Designing a minibinder for ribosomal protein uL24

The target is large ribosomal subunit protein uL24 from Lachnospira eligens.

Target sequence: MSAVRIKKGDTVKVIAGKDKGKEGKVLSVNAKNHTALVEGVNMVTKHAKPSAANQQGGILHQEAPIDISNIAYSLKGKETKIGYDFKDGKKVRVAKATGEVID

Starting binder sequence: DLDEIERLLEEGTEEAWEEVFDRLADIAAELLRDGSISEADKAELRRLWARIDELEDDFEKNKDELREAFQALIAFIRRVRR

The predicted pose of the binder on its target:
């Protein structure tokens, strides 16, 4: 099961595909499409045409969506699955590899 | 509601069971916060949850056991809410 428990701001490691081994901060999560934007991961190059708003145009480098199944939460450089635990009657995310609360 | 959670469990898809997991976690948190259930019941709830959390690490290999663990937690919740 993919780790749909990933949130914006989490540090993740790419575990499959062309960017395998890269780490980056989650910029956004699209739960409906099962994708995320991860800083510095799945970079694409676009050529912005000159327009009234951007008279120079140019080359744009930006993150493209990556499937959440290809990333894992990274805790101090080690990948881990996310589980839930209960602290003071509150549901909290924990790193399953260490039991450490990550909320 | 528990009825909707049971319907999701019957669907049997990984997506449906992710929602079962999330919803049961929310109910478990509420019960642990509520001072009306016994310490023995809180301990049992924690054991039932720990089993689910362990089994869901490998959904495909543990599917039959995970179903039973979900059903056990649902039955527990129905009993303590009575």
């Amino acid at each position: 099961m993919s780790a749909v428990r990933i949130k914006k701001g989490d540090t993740v490691k790419v575990i499959a595909g062309k960017d395998k081994g890269k780490e980056g901060k989650v910029l956004s999560v699209n739960a409906k499409n099962h994708t995320a934007l991860v800083e510095g991961v799945n970079m694409v190059t676009k050529h912005a045409k000159p327009s009234a708003a951007n008279q120079q145009g140019g080359i744009l480098h930006q993150e493209a969506p990556i499937d959440i199944s290809n990333i894992a939460y990274s805790l101090k450089g080690k990948e881990t699955k996310i589980g839930y635990d209960f602290k003071d009657g509150k549901k909290v995310r924990v790193a399953k590899a260490t039991g450490e609360v990550i909320d | 509601d528990l009825d909707e959670i049971e319907r999701l469990l019957e669907e049997g898809t990984e997506e449906a069971w992710e929602e079962v997991f999330d919803r049961l976690a929310d109910i478990a948190a509420e019960l642990l916060r509520d001072g009306s259930i016994s310490e023995a019941d809180k301990a049992e709830l924690r054991r039932l949850w720990a089993r689910i959390d362990e089994l869901e690490d490998d959904f495909e290999k543990n599917k039959d056991e995970l179903r039973e663990a979900f059903q056990a937690l649902i039955a527990f919740i129905r009993r303590v809410r009575r």

Every structure here, and every gain, loss or tie in binding, is a computed estimate rather than a measurement.

Is a binder with F to Y at position 21 and F to E at position 70 predicted to be a weaker or stronger partner? Stronger, it appears. On the binder's second helix, Y21 keeps the ring's contacts with target R5 and Y84, and its hydroxyl allows a new hydrogen bond to the Y84 backbone. Position 70 makes no steady target contact either way. The bond is a plausible cause, though the swaps come together. Both enter the working design.

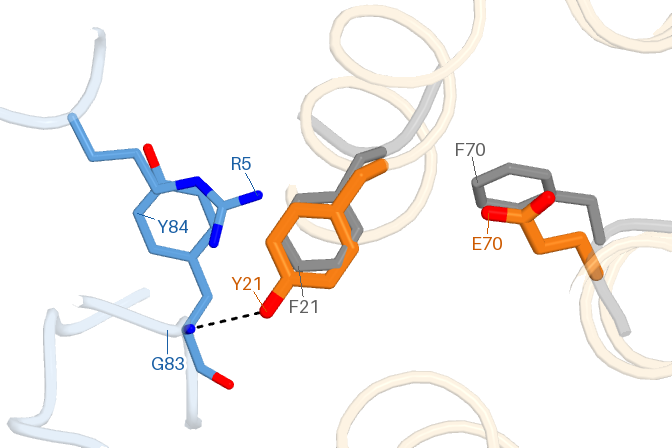
The swaps F to Y at 21 and F to E at 70, with target R5, G83 and Y84; in close-ups, old side chains are gray, new ones orange and target residues blue. These views use one predicted model apiece and draw its polar contacts as dashes; a bond that most other predictions lack is treated as absent in the text.

How would D to G at position 22 and A to D at position 29 change modelled engagement? They weaken it. G22 loses the aspartate's hydrogen bond to target Y84. D29 still meets target F86 and K91 and bonds to the K91 backbone, but binder A25 loses touch with both. Glycine may loosen the helix, or a charge may sit poorly beside F86. Neither swap is kept.

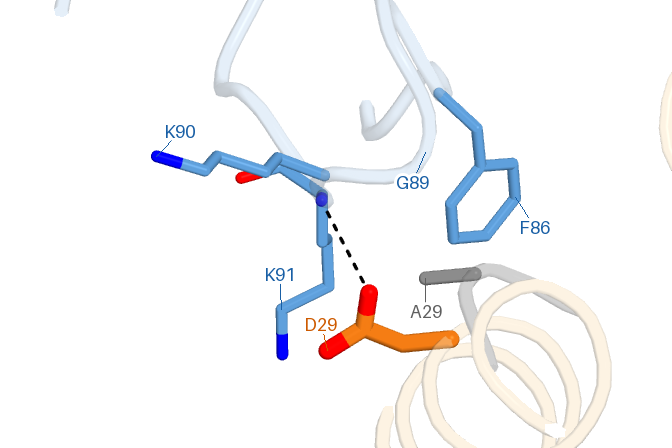
A to D at 29, with target F86, G89, K90 and K91.

Are A to L at position 25 and D to Q at position 57 likely to harm binding? No, they are predicted to be neutral. L25 touches the same target residues as alanine: Y84, F86 and K91. On the third helix, Q57 keeps a backbone hydrogen bond with target K81 and adds contact with K96. The extra bulk brings no evident benefit, so the working design stands.

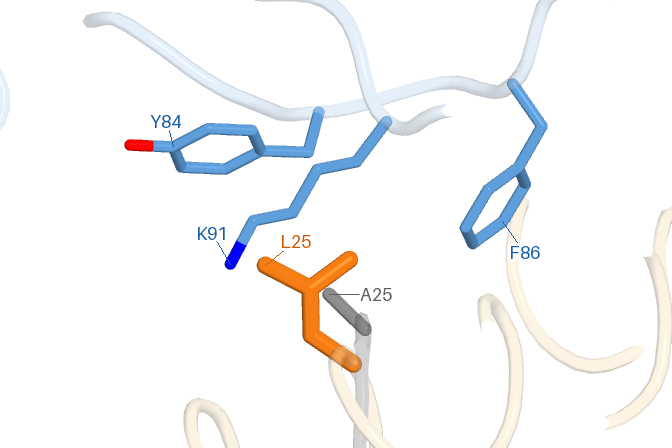
A to L at 25, with target Y84, F86 and K91.

What is the expected outcome of D to V at position 26 and W to S at position 49? Greatly diminished binding, with no reliable placement on the target. In the working design, D26 forms a salt bridge with target K91, while W49 lies against F86 and hydrogen bonds to the Y84 backbone. Valine has no charge and serine little reach, so either loss could matter. Both are dropped.

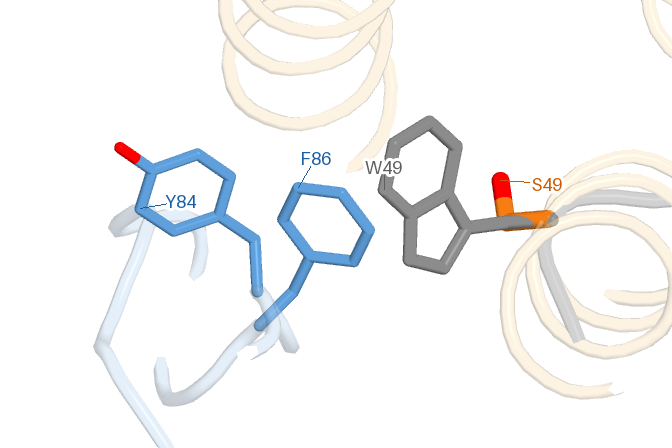
W to S at 49, laid onto the earlier design's pose, with target Y84 and F86.

Do D to Y at position 53 and D to H at position 57 leave the target bound more firmly? No, less firmly, the prediction says. Y53 trades a salt bridge with target K96 for contact with Y84, D85 and V94. H57 loses the backbone bond with K81 and only grazes K96. Removing two acids near these lysines may cost more than the ring gains. The pair is set aside.

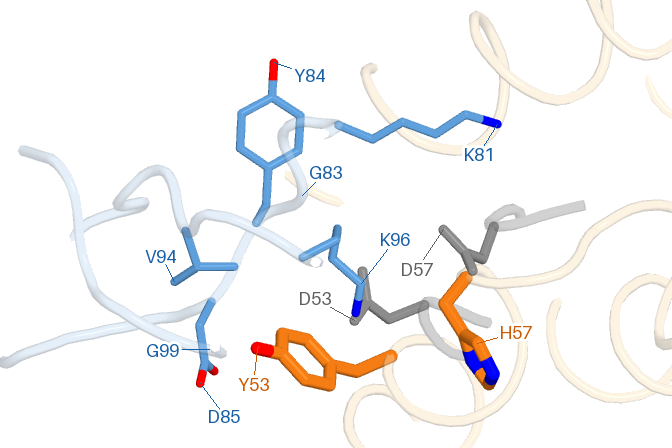
D to Y at 53 and D to H at 57, with target K81, Y84, D85, V94 and K96 among the residues drawn.

Does E to Y at position 14 make a weaker or stronger predicted partner? Apparently neither. E14 touches target M1 and hydrogen bonds to its backbone, whereas Y14 merely brushes K81. This hold on the tip of the target chain seems dispensable, but the working design keeps E14.

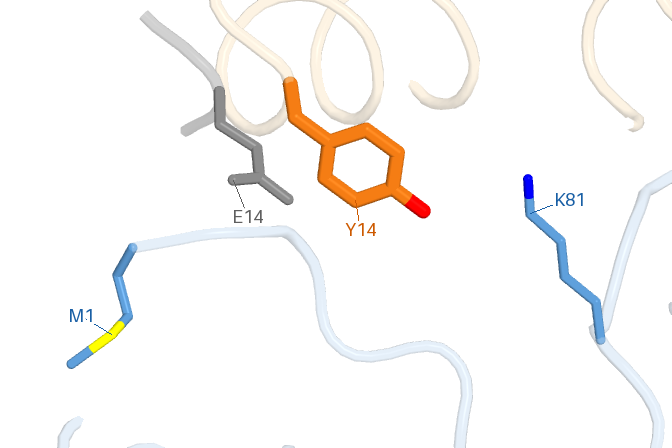
E to Y at 14, with target M1 and K81.

How would W to M at position 49 change computed engagement? It weakens it. Methionine still reaches target F86 but lacks the ring NH that bonds to the Y84 backbone. Binder Y21 also loses its bond to that backbone, although D53 gains one. Greasiness alone seems insufficient here, and W49 stays.

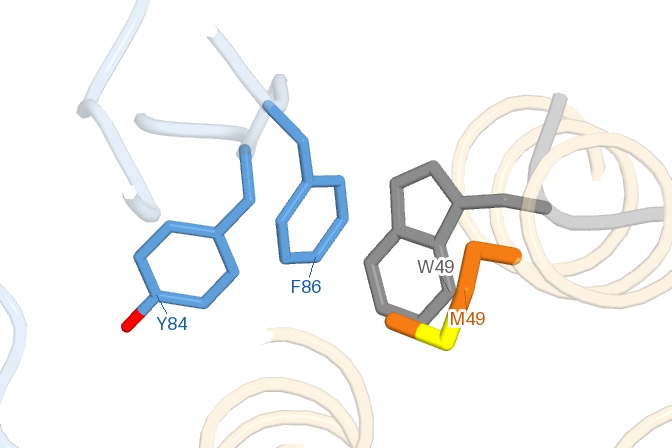
W to M at 49, with target Y84 and F86.

Are E to Y at position 14 and A to K at position 25 likely to be harmful? Yes, predicted binding falls sharply, and no trustworthy complex emerges. Y14 alone was neutral, which points to K25. Alanine nestles among target Y84, F86 and K91, where lysine would probably push a positive charge between two rings and beside another lysine. Neither swap is adopted.

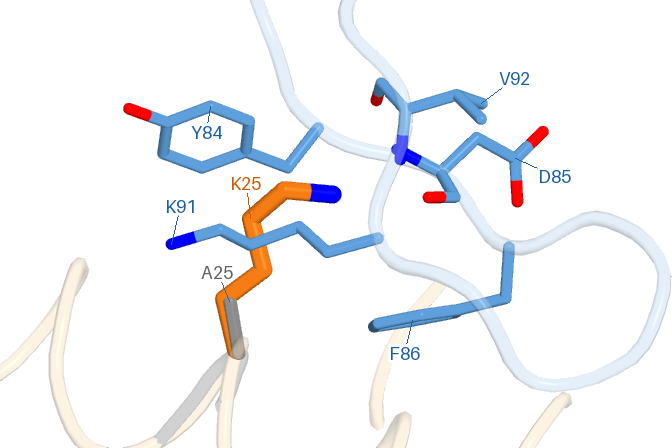
A to K at 25, laid onto the earlier design's pose, with target Y84, D85, F86, K91 and V92.

What is the expected outcome of D to H at position 53? Probably unchanged binding. Histidine gives up the salt bridge and backbone bond with target K96, but rests against G83 and K96 and hydrogen bonds to the Y84 backbone. The exchange looks even, and D53 remains.

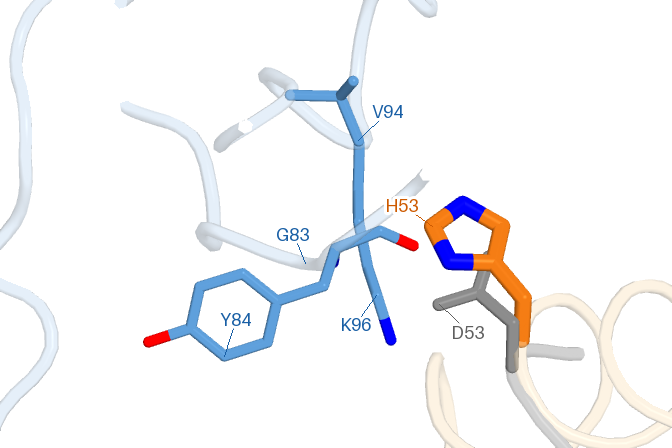
D to H at 53, with target G83, Y84, V94 and K96.

With E to S at position 14 and Y to F at position 21, is the target held more firmly? No, less firmly in the model. S14 hardly reaches target M1. F21 still touches R5 and Y84 but cannot bond to the Y84 backbone. Since losing the M1 contacts was harmless earlier, the missing hydroxyl is the likelier cause. The working design retains E14 and Y21.

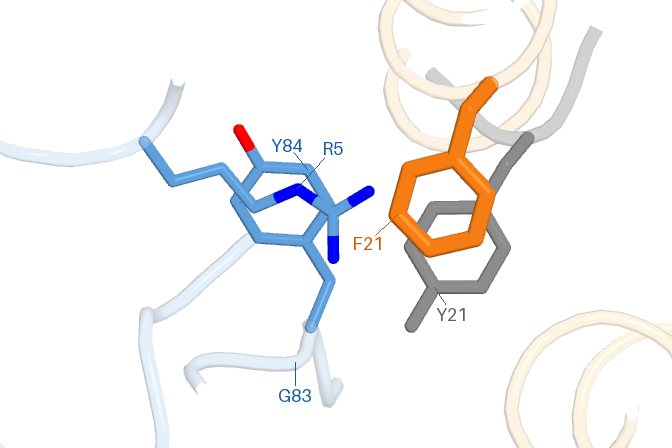
Y to F at 21, with target R5, G83 and Y84.

Is the candidate with E to S at position 18 predicted to be weaker or stronger? Neither, it seems. A hydrogen bond replaces the salt bridge to target R5, and binder D22 leaves Y84 to pair with R5 instead. That neighboring acid may cover the loss. The swap is not carried forward.

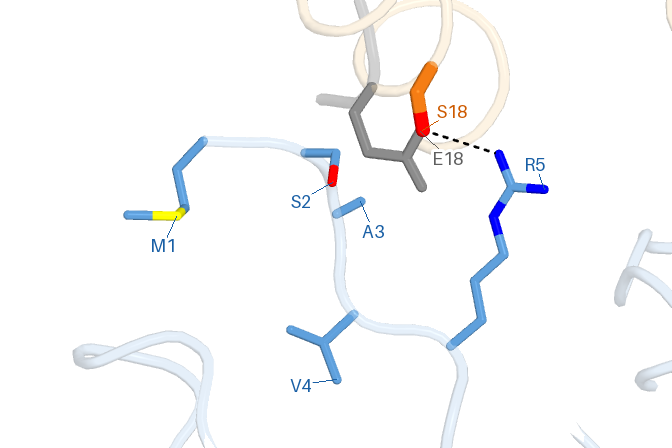
E to S at 18, with target M1, S2, A3, V4 and R5.

How would A to V at position 29 and D to N at position 57 change modelled engagement? They leave it about the same. V29 adds target K90 to alanine's contacts with F86 and K91. N57 exchanges the backbone bond with K81 for a hydrogen bond to K96. Both positions seem to accept modest changes, and the working design is unaltered.

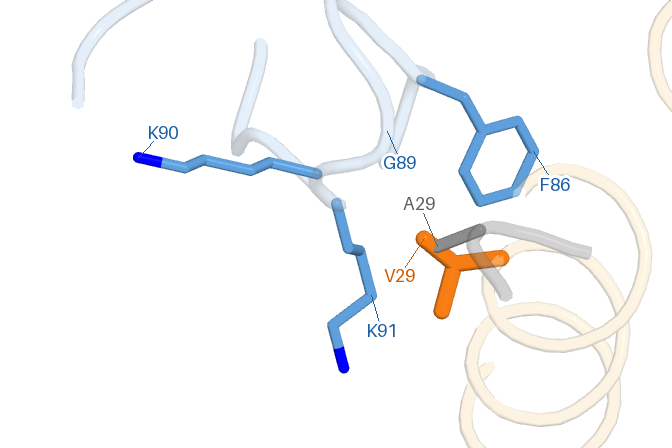
A to V at 29, with target F86, G89, K90 and K91.

Is A to H at position 29 likely to be harmful? No, it is computed to be neutral. H29 keeps target F86 and K91, reaches K90 and hydrogen bonds to the backbone of G89 in the adjoining loop, while binder A25 loses F86. There is apparently room for a ring but no net reward, so A29 stays.

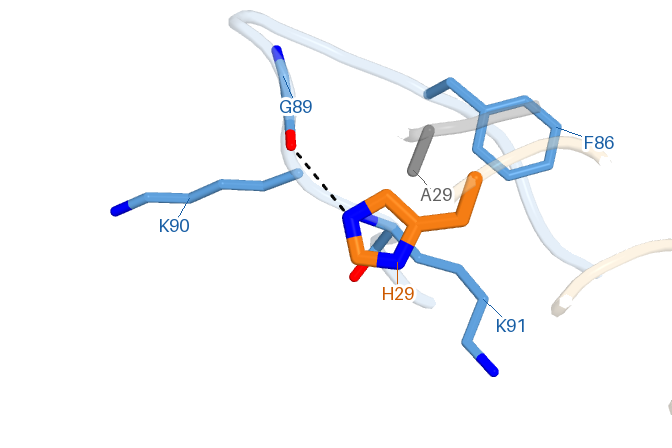
A to H at 29, with target F86, G89, K90 and K91.

What is the expected outcome of A to I at position 25 and A to L at position 28? Much poorer binding. I25 still touches target Y84, F86 and K91, and L28 still touches F86, so the contacts explain little. Enlarging both may crowd F86, or isoleucine's branch near the backbone may fit where leucine did only with strain. Both are discarded.

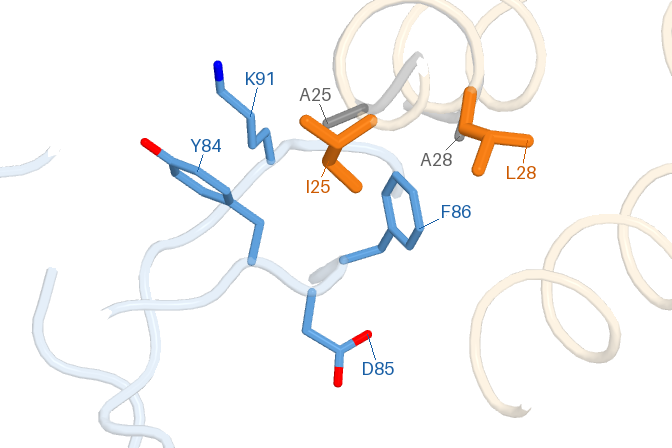
A to I at 25 and A to L at 28, with target Y84, D85, F86 and K91.

Does D to F at position 53 leave the target bound more firmly? Yes, more firmly, by prediction. F53 loses the salt bridge to target K96 but keeps the backbone bond, and spreads across G83, Y84, V94 and K96. Binder W49 also regains contact with Y84. A fully nonpolar ring may suit this patch better than histidine or tyrosine, though tyrosine was tried only alongside H57. F53 joins the working design.

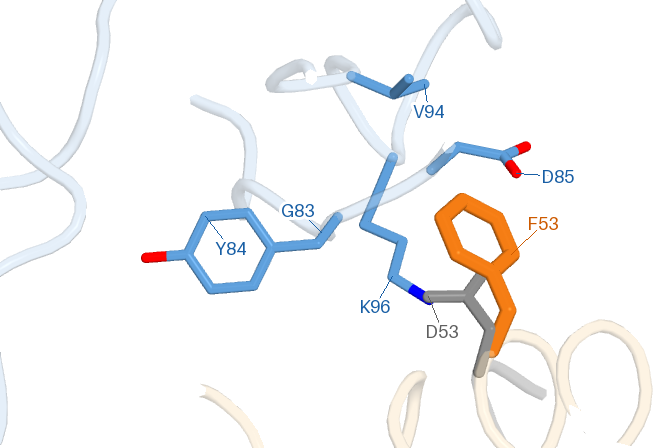
D to F at 53, with target G83, Y84, D85, V94 and K96.

Do E to D at position 15 and A to V at position 28 make a weaker or stronger predicted partner? Stronger, it appears. Position 15 stays marginal, skimming target M1 instead of H34. V28 meets F86 as alanine did, perhaps filling the space more snugly. Binder E18 and D22 gain contact with target A3, and D22 adds a backbone bond with K91. Neither swap can be credited alone, and both are kept.

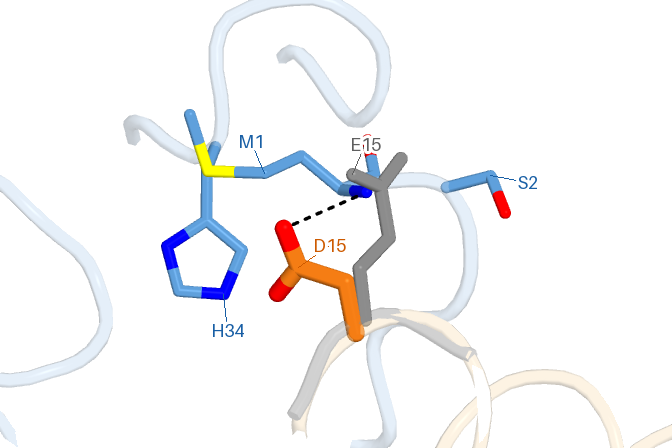
E to D at 15, with target M1, S2 and H34.

This candidate is the best overall, with a confidently modelled interface and far better predicted binding than the start. It carries D15, Y21, V28, F53 and E70.

Final binder sequence: DLDEIERLLEEGTEDAWEEVYDRLADIVAELLRDGSISEADKAELRRLWARIFELEDDFEKNKDELREAEQALIAFIRRVRR

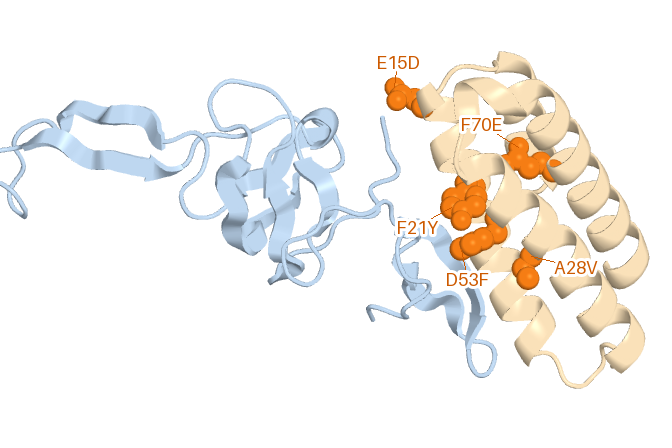
The whole final complex, with the target pale blue, the binder pale orange and side chains that differ from the start as orange spheres.

The predictions favor a binder that covers the target's strand from G83 to F86 with rings and compact nonpolar groups. Binder Y21 and W49 each combine a ring with a hydrogen bond to the target's Y84 backbone, and F53 supplies a nonpolar face beside G83, Y84 and K96. Binder A25, V28, A29 and L32 surround target F86. Around this core, the favored design pairs acids with the target's positive charges: E18 and E56 with R5, D22 and D26 with K91, and E56 and D57 with K96. Binder positions 14, 18 and 29 tolerate some variety.

The predictions argue against removing the hydrogen bond donors at binder positions 21 and 49, putting lysine at 25, or combining isoleucine at 25 with leucine at 28. Candidates that give up the acid at 22 or 26 also fare worse, though always with a second swap that may be responsible.